# Substitutions in a minibinder against an FxsC-like protein

The target is an FxsC-like protein from Micromonosporaceae.

Target sequence: MPNFFLSSAAGDDDSYVRQFFDDLRSRVAAMSADHSAELSFLGTIGSRDAAVPPDMLLRLASCDVFVALTSPRYFRNAACGRQWRIFSDRFRPDGDRSAMLPVAWAVDAATPDFVGTPLTAAQDPPRGLRQLIRLRDLRSTYESFVDELARRIVTVGETAPAPAAEPVGDFSAVPDPFAASSSDPRVHFIVAAAPRQEMDRVRKELVYYGSEARDWAPYLPDTPGSLAGRARQLAADQSLRAEVTALEDVIDHIARARAAHEIVVILCDWWITQLEDYQRLLAEIDRRGLGDTAVLVPASRTDRETMEHLPELRFGLRTTFRQSTRLLQVPLHSDIGTADAFDADLAEVLAEARNRMFRVGGPARSDADEPIVDRPMLHGP

Starting binder sequence: MKFLYSKRARSEGDNYAILIYDDGDKYVIYLQYPDGSKEVLYIVPKGDQTLEELAEQVIDRFMDPD

Predicted starting complex, target first:
């Protein structure tokens, strides 16, 4: 009885997601000769949706197949994570999960390992479904992909459908598996970057920025994906639960994280200090004391606009982090010209911070007597 | 790669952007979505057309251009 639940994040071209849903449902119906495909459900959901339709919970518990439209927005959307968790919990821990089908809506997502590799159409360059459905000259490729996916849904729905379950009673209580959880120590990545419309005021190269601060991607085009997504993956590799926070309203967040002895790392755009409101927030953080907080200042070596203005940008950073600079506490990691250099620097920062965490709390704390200090700059031969 | 040109595109009432980069003997063309995320859309050899003409040709390939 093949039917499916389509899981997608609101804001990812919702009208095209509906078109894809209708196309897929139509193709599944054509292959099955019954009305089961009419039970398929379009589960587009916003990250802040407090109430969900009762039909959504019924269909999460009863649909044969789960189709996830993966994208950066999908994996940042806690409600999408809850949909995934509810469906995933229908299976036994060692059960066959063929009925969970991740499909690349966009190819630039930082996909969690447990999701697996999302299905894509064979294209050069590789394309998410979001592009295939939009482009008239790719119509036959899109239609072939839909047919193949529909065939997969029918086959799985007939041979290994997800087990039926009881609908959950409280959607908001369902854990988000896309967020790190449990007993691992927490790291807070503070994204000191601004949305594209803010950055338009201070520089011409806007390709590195998105609608939210966390969309910042300083190593495009060579390394696709957001810097925050890359940082999250590196933290996971070291068994750290990452939380990503934009600079707005960040001061209380940092204070709470430090009081809880959690790691804080600032991922700082060279240009952020040219925006007066953001500069004031960073200067306030510095004045309260950075302590063990590392500041990484990444920029691609191919970002010519940044390289051409580096003296002004360096002056802006020095002025903003004045207390840290004066004390020769230089947690500023600013020679990060490639994504590989960023990975190396961040991995070292996280390892050192994790080691400091395990030393905190004893009566004879060694870090009270040995502050973290970079080497002083020496002048002259 | 060097950023060369951008042009706003509308589809289904939403604002997108076409971003064109110089990559030696070819252009790399991105589609930027309304949320600011970006994906490579085309990689094409350089030709005689202007960057604006190239961006317009790309937009004309959309199913529902505005």
């Amino acid at each position: 009885m093949p039917n499916f639940f389509l899981s997608s994040a609101a804001g990812d071209d919702d009208s095209y997601v509906r078109q894809f849903f209708d196309d897929l449902r139509s193709r599944v119906a054509a292959m099955s000769a019954d009305h089961s495909a009419e039970l398929s459900f379009l589960g587009t959901i916003g990250s802040r949706d407090a109430a969900v339709p009762p039909d959504m919970l019924l269909r999460l518990a009863s649909c044969d197949v789960f189709v996830a439209l993966t994208s950066p927005r999908y994996f940042r959307n806690a409600a999408c994570g809850r949909q995934w968790r509810i469906f995933s919990d229908r299976f036994r821990p060692d059960g066959d999960r063929s009925a969970m089908l991740p499909v690349a809506w966009a190819v630039d997502a930082a996909t969690p390992d447990f999701v697996g590799t999302p299905l894509t159409a064979a294209q050069d360059p590789p394309r998410g479904l979001r592009q295939l459905i939009r482009l008239r000259d790719l119509r036959s490729t899109y239609e072939s992909f839909v047919d193949e996916l529909a065939r997969r849904i029918v086959t799985v729905g007939e041979t290994a459908p997800a087990p039926a379950a009881e609908p959950v009673g409280d959607f908001s209580a369902v854990p988000d598996p896309f967020a790190a959880s449990s007993s691992d120590p927490r790291v807070h990545f503070i994204v000191a970057a601004a949305p594209r419309q803010e950055m338009d005021r201070v520089r011409k190269e806007l390709v590195y920025y998105g609608s939210e601060a966390r969309d910042w991607a300083p190593y495009l085009p060579d390394t696709p994906g957001s810097l925050a997504g890359r940082a999250r993956q590196l933290a996971a590799d070291q068994s750290l639960r990452a939380e990503v926070t934009a600079l707005e309203d960040v001061i209380d967040h940092i204070a709470r994280a430090r009081a809880a002895h959690e790691i804080v790392v600032i991922l700082c755009d060279w240009w952020i200090t040219q925006l007066e409101d953001y500069q004031r927030l960073l200067a306030e953080i510095d004045r309260r004391g950075l302590g063990d907080t590392a500041v990484l200042v990444p920029a691609s070596r191919t970002d010519r606009e940044t390289m051409e203005h580096l003296p002004e940008l360096r002056f802006g950073l020095r002025t903003t982090f004045r207390q840290s600079t004066r004390l020769l506490q230089v947690p500023l990691h600013s020679d990060i010209g490639t994504a590989d250099a960023f990975d190396a620097d961040l991995a070292e920062v996280l390892a050192e911070a994790r080691n400091r965490m395990f030393r905190v709390g004893g009566p004879a704390r060694s870090d009270a007597d040995e502050p973290i200090v970079d080497r002083p700059m020496l002048h002259g031969p | 790669m060097k950023f060369l040109y951008s042009k706003r595109a509308r589809s289904e009432g939403d604002n997108y952007a076409i971003l064109i980069y110089d990559d030696g003997d070819k252009y790399v063309i991105y589609l930027q979505y309304p949320d600011g995320s970006k994906e490579v859309l085309y990689i094409v050899p350089k030709g005689d057309q202007t960057l604006e003409e190239l961006a317009e040709q790309v937009i004309d390939r959309f199913m529902d251009p505005d």

Every structure and every change in binding described here is computed rather than measured.

## Step 1: Met1→His and Gly36→Lys

The binder's Met1, in a loop, has no consistent target contact, while Gly36 in strand 4 grazes target Tyr209 and Gly210. Do Met1→His and Gly36→Lys make a better or a worse predicted binder?

Result: A worse predicted binder, so the starting design remains the incumbent. The variant cannot be placed reliably on the target. Lysine may fit poorly where glycine had no side chain, but the two substitutions are not tested separately.

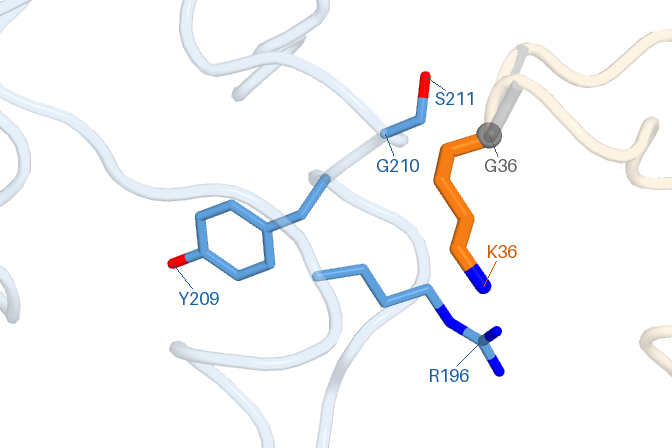
Gly36→Lys laid onto the earlier pose near target Tyr209 and Gly210, with the old residue gray, the new one orange and the target's residues blue. In every panel, a dashed line is a polar contact in that particular model; the text follows the consensus of the predictions, so the two can differ.

## Step 2: Glu12→Arg and Tyr42→Ile

The binder's loop residue Glu12 brushes target Ser15 and Tyr16, and Tyr42 in strand 4 lightly contacts target Arg127, Leu135 and Asp137. Do Glu12→Arg and Tyr42→Ile reduce the predicted affinity?

Result: No, they raise the predicted affinity greatly, and both pass into the new incumbent. The binder adopts a different pose, with Arg12 skimming target Tyr16, Gln19, Ile133 and Arg134, and Ile42 making no lasting contact. Such light contacts suggest that the gain comes from the overall repositioning, and neither substitution can be credited alone.

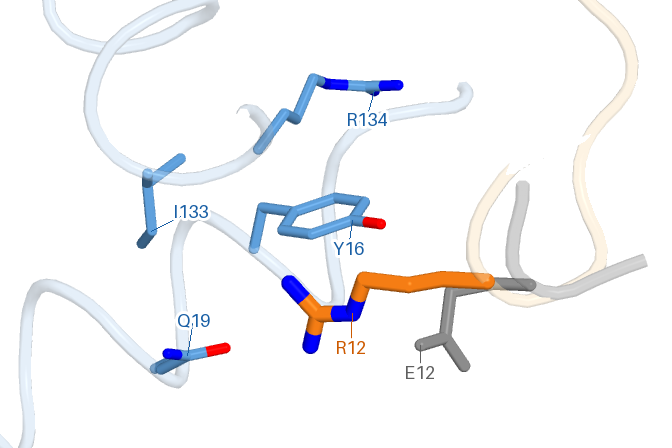
Glu12→Arg near target Tyr16, Gln19, Ile133 and Arg134, with the old binder laid onto the new pose.

## Step 3: Glu39→Leu and Met63→Trp

In binder strand 4, Glu39 rests against target Ala106 and hydrogen-bonds to the backbone of target Val107. The binder's loop residue Met63 makes a backbone hydrogen bond to target Arg136. Would Glu39→Leu and Met63→Trp make predicted binding worse or better?

Result: Far worse in the prediction, and the incumbent stays. No dependable pose emerges. Leucine cannot make glutamate's side-chain hydrogen bond, and tryptophan may be too bulky for the loop, so either could contribute.

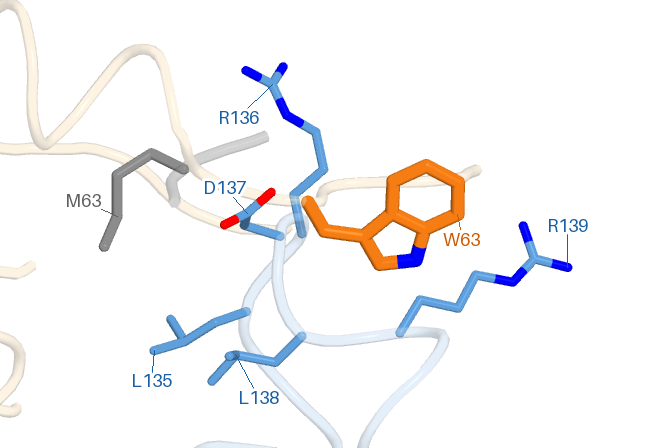
Met63→Trp laid onto the earlier pose, beside target Leu135 through Arg139.

## Step 4: Lys2→Phe and Leu41→Ile

Lys2 in binder strand 1 has no regular target partner, while Leu41 in strand 4 hydrogen-bonds through its backbone to target Arg127. Are Lys2→Phe and Leu41→Ile together favourable or unfavourable for modelled binding?

Result: Unfavourable for modelled binding, so neither is kept. In a shifted pose, Ile41 retains the hydrogen bond and packs against target Leu135, and binder Arg12 settles against target Tyr16. Target Arg130 exchanges its salt bridge with binder Asp35 for one with Glu39. These contacts do not clearly explain the decline.

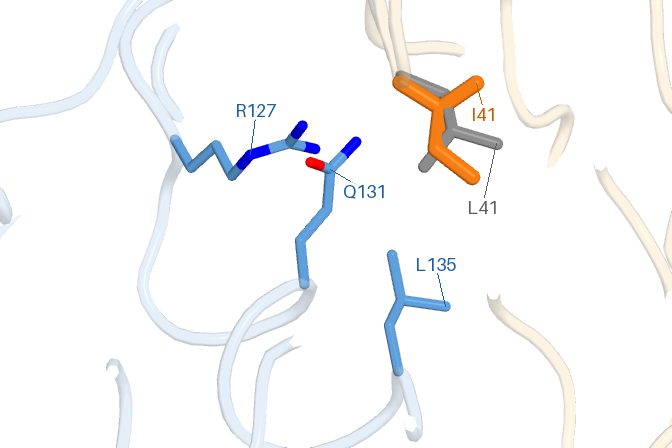
Leu41→Ile near target Arg127, Gln131 and Leu135, with the old binder laid onto the new pose.

## Step 5: Tyr33→Glu

Tyr33 in binder strand 3 lies against Arg130 and Arg134 on a target helix. Is Tyr33→Glu likely to harm predicted binding?

Result: Yes, it is predicted to be very harmful, and the incumbent stands. The variant has no trustworthy pose. Although a negative charge looks suited to two arginines, an aromatic ring offers their side chains a broad, flat surface, which glutamate probably cannot replace.

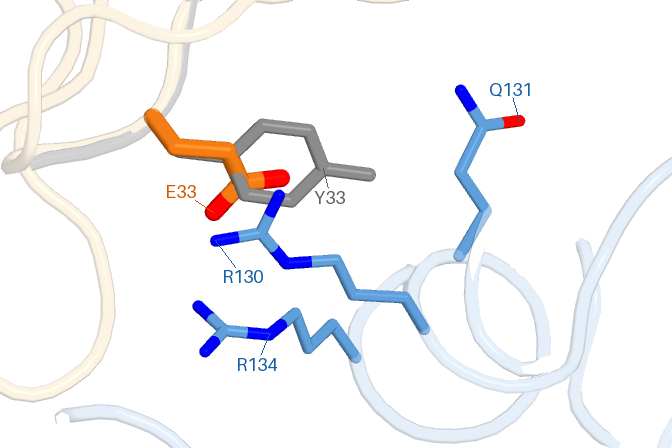
Tyr33→Glu laid onto the earlier pose, beside target Arg130, Gln131 and Arg134.

## Step 6: Leu19→Val and Glu39→Arg

Leu19 in binder strand 2 only just reaches target Met377, while binder Glu39 engages target Ala106 and Val107. Suppose Leu19→Val and Glu39→Arg were present. Would the binder be expected to become a poorer one?

Result: Yes, a much poorer one is expected, and both are dropped. How the variant sits is uncertain. Reversing the charge at position 39 plausibly breaks its hydrogen bond and repels nearby target Arg130, though Leu19→Val may share the blame.

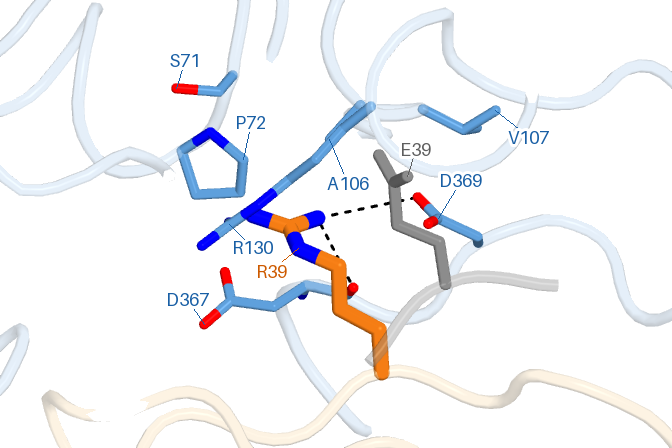
Glu39→Arg with target residues including Ala106, Val107 and Arg130.

## Step 7: Val28→Asp and Lys38→Arg

Val28 in binder strand 3 lacks a stable target contact, and Lys38 in strand 4 grazes target Asn355. Do Val28→Asp and Lys38→Arg give a better or a worse predicted binder?

Result: Neither; predicted binding stays comparable, and the incumbent is retained. The pose shifts, bringing Arg38 against target Leu220, binder Met1 against target Pro224, and binder Phe3 and Tyr21 into contact with target Pro221. These additions apparently bring no net benefit.

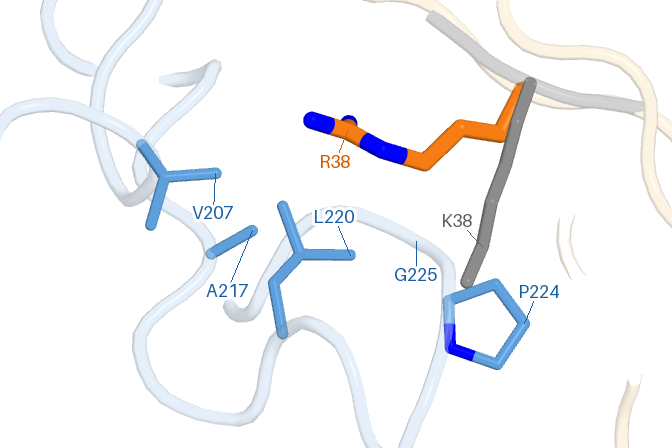
Lys38→Arg near target Ala217, Leu220 and Pro224, with the old binder laid onto the new pose.

## Step 8: Arg61→Met

Arg61 in the binder's helix forms a salt bridge with Asp137 in a target loop. Does Arg61→Met reduce the computed affinity?

Result: Yes, computed affinity falls, so Arg61 stays. The pose shifts, and Met61 merely brushes target Arg136 and Asp137. Binder Asp64 gains packing against target Arg136, but this probably fails to make up for the lost charge pair.

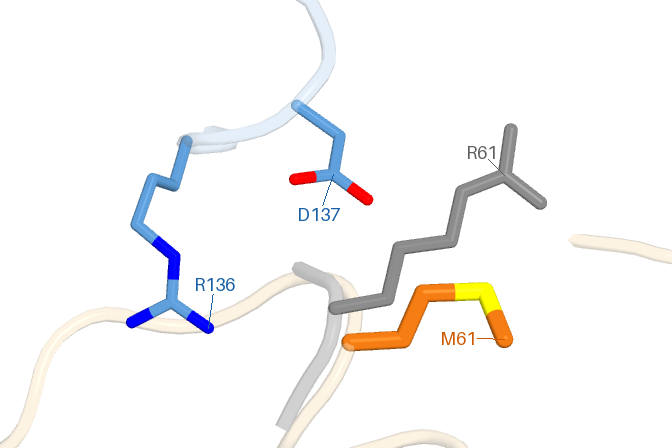
Arg61→Met beside target Arg136 and Asp137.

## Step 9: Arg8→Ile

Arg8 in binder strand 1 makes no persistent contact with the target. Would Arg8→Ile make modelled binding worse or better?

Result: Worse, as modelled, and the incumbent holds. Ile8 also lacks a target partner, but the pose shifts. Binder Glu39 replaces Asp35 in the salt bridge with target Arg130 and approaches the like-charged target Asp108, while binder Asp64 pairs with target Arg139. The effect seems indirect, and these mixed changes leave its cause unclear.

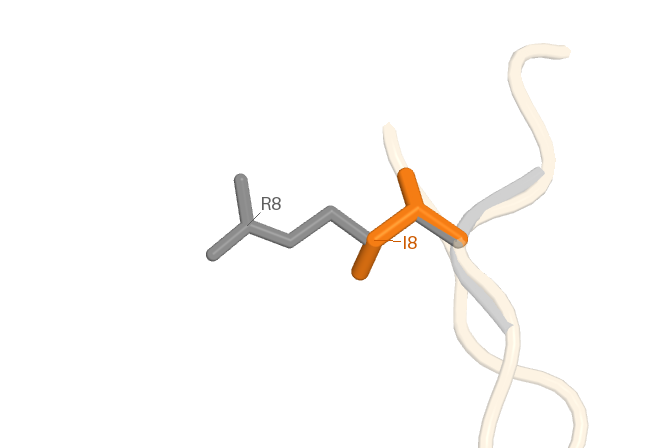
Arg8→Ile with the old binder laid onto the new pose and no target residue close enough to draw.

## Step 10: Tyr33→Asn

The ring of binder Tyr33 still rests on target Arg130 and Arg134. Is Tyr33→Asn favourable or unfavourable for predicted binding?

Result: Strongly unfavourable in the prediction, so it is discarded. No reliable placement is found. Neutral asparagine fares poorly, as charged glutamate does, which points to the missing ring as the shared cause.

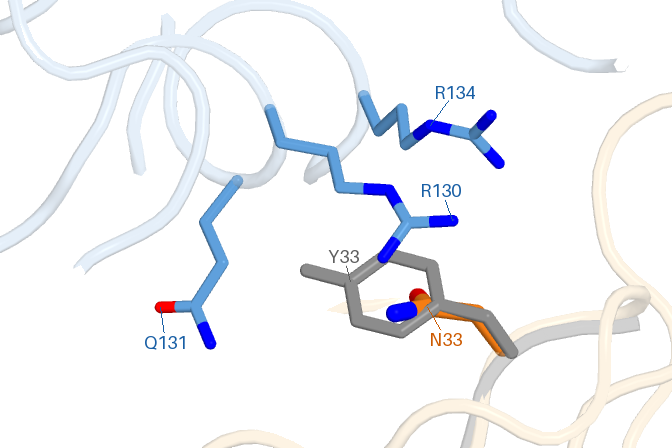
Tyr33→Asn laid onto the earlier pose, beside target Arg130, Gln131 and Arg134.

## Step 11: Lys2→Glu and Asn15→Ile

Neither Lys2 in binder strand 1 nor Asn15 in strand 2 touches the target consistently. Are Lys2→Glu and Asn15→Ile likely to harm predicted binding?

Result: Yes, the pair is predicted to be harmful, and the incumbent is unchanged. The pose shifts, yet neither new residue gains a firm target contact, so the contacts offer no explanation.

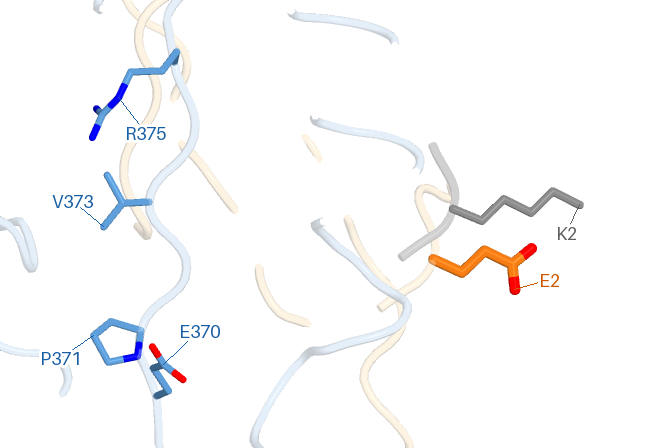
Lys2→Glu with target Glu370, Pro371, Val373 and Arg375.

## Step 12: Tyr33→Phe

Binder Tyr33 presents a hydroxyl-bearing ring to target Arg130 and Arg134. Suppose Tyr33→Phe were present. Would the predicted binder be a poorer one?

Result: No, it is predicted to be a better one, and it becomes the incumbent. Phe33 still packs against both arginines. As the pose shifts, binder Asp14 gains a hydrogen bond to target Tyr16 and a salt bridge with target Arg134, and binder Glu39 gains a salt bridge with target Arg130. Keeping the ring while removing the hydroxyl may let the binder settle where these pairs can form.

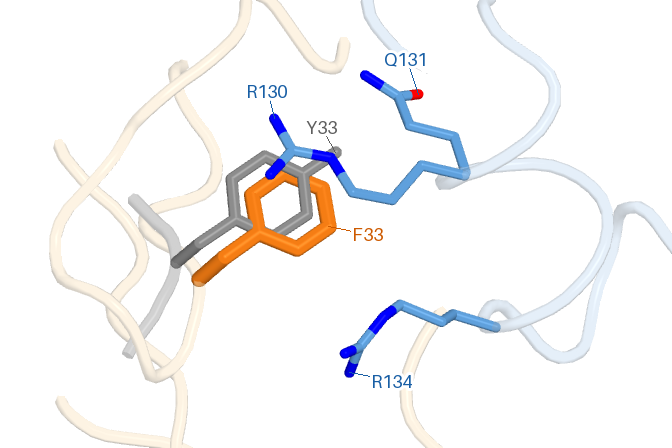
Tyr33→Phe beside target Arg130, Gln131 and Arg134.

## Step 13: Ser37→Thr

Ser37 in binder strand 4 hydrogen-bonds to target Arg130. Does Ser37→Thr make a better or a worse predicted binder?

Result: Neither; predicted binding is about the same, so Ser37 remains. Thr37 keeps the hydrogen bond, and binder Glu39 gains packing against target Arg130. The hydroxyl common to serine and threonine probably does the same job in both.

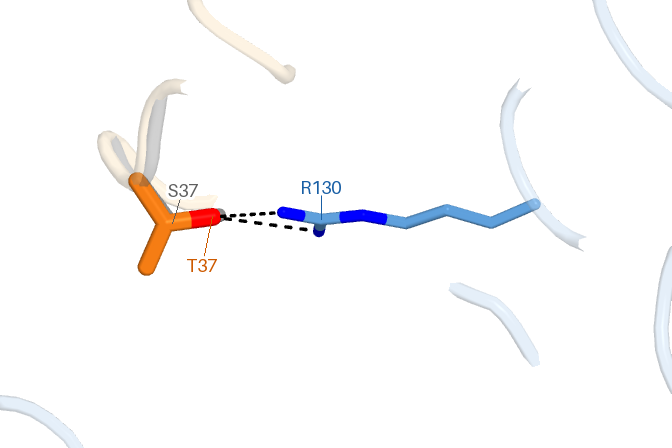
Ser37→Thr beside target Arg130, with the old binder laid onto the new pose.

## The final design and what the target favours

The best design carries Glu12→Arg, Tyr33→Phe and Tyr42→Ile. It is predicted to bind far better than the start, with a confidently modelled interface.

Final sequence: MKFLYSKRARSRGDNYAILIYDDGDKYVIYLQFPDGSKEVLIIVPKGDQTLEELAEQVIDRFMDPD

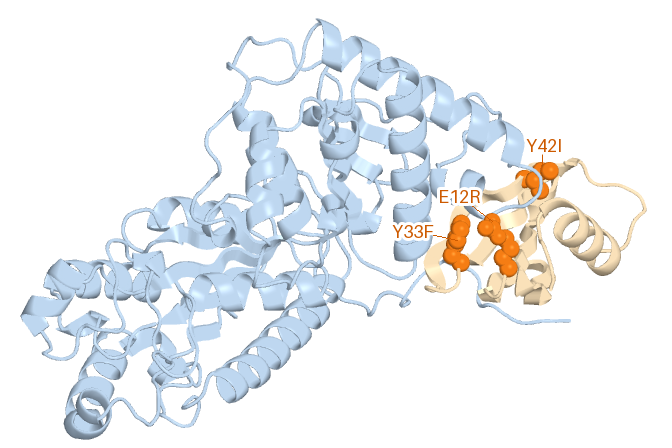
The whole final complex, with the target pale blue, the binder pale orange and the side chains that differ from the start as orange spheres.

The predictions favour a binder centred on target Arg130 through Leu138. Binder position 33 does best with an aromatic ring against target Arg130 and Arg134, with phenylalanine ahead of tyrosine. Around it, the binder's acidic Asp14, Asp35 and Glu39 pair with target Arg134, Arg73 and Arg130 respectively, and position 37 accepts serine or threonine. Arginine is favoured at binder position 61, opposite target Asp137. Binder Arg12 and Ile42 are favoured as a pair, despite making little direct contact.

The modelled interface also has the binder's hydrophobic Leu31 and Phe62 against target Leu135, though neither is varied here. Backbone hydrogen bonds link binder Val40 and Leu41 to target Gln131 and Arg127, and binder Asp60 and Phe62 to target Arg136.

The predictions argue against replacing the ring at binder position 33 with a smaller polar side chain or removing the charge at 61. They also disfavour leucine or arginine at 39, although that evidence comes only from paired substitutions. Positions without steady target contacts, such as binder Arg8, are not automatically safe to change.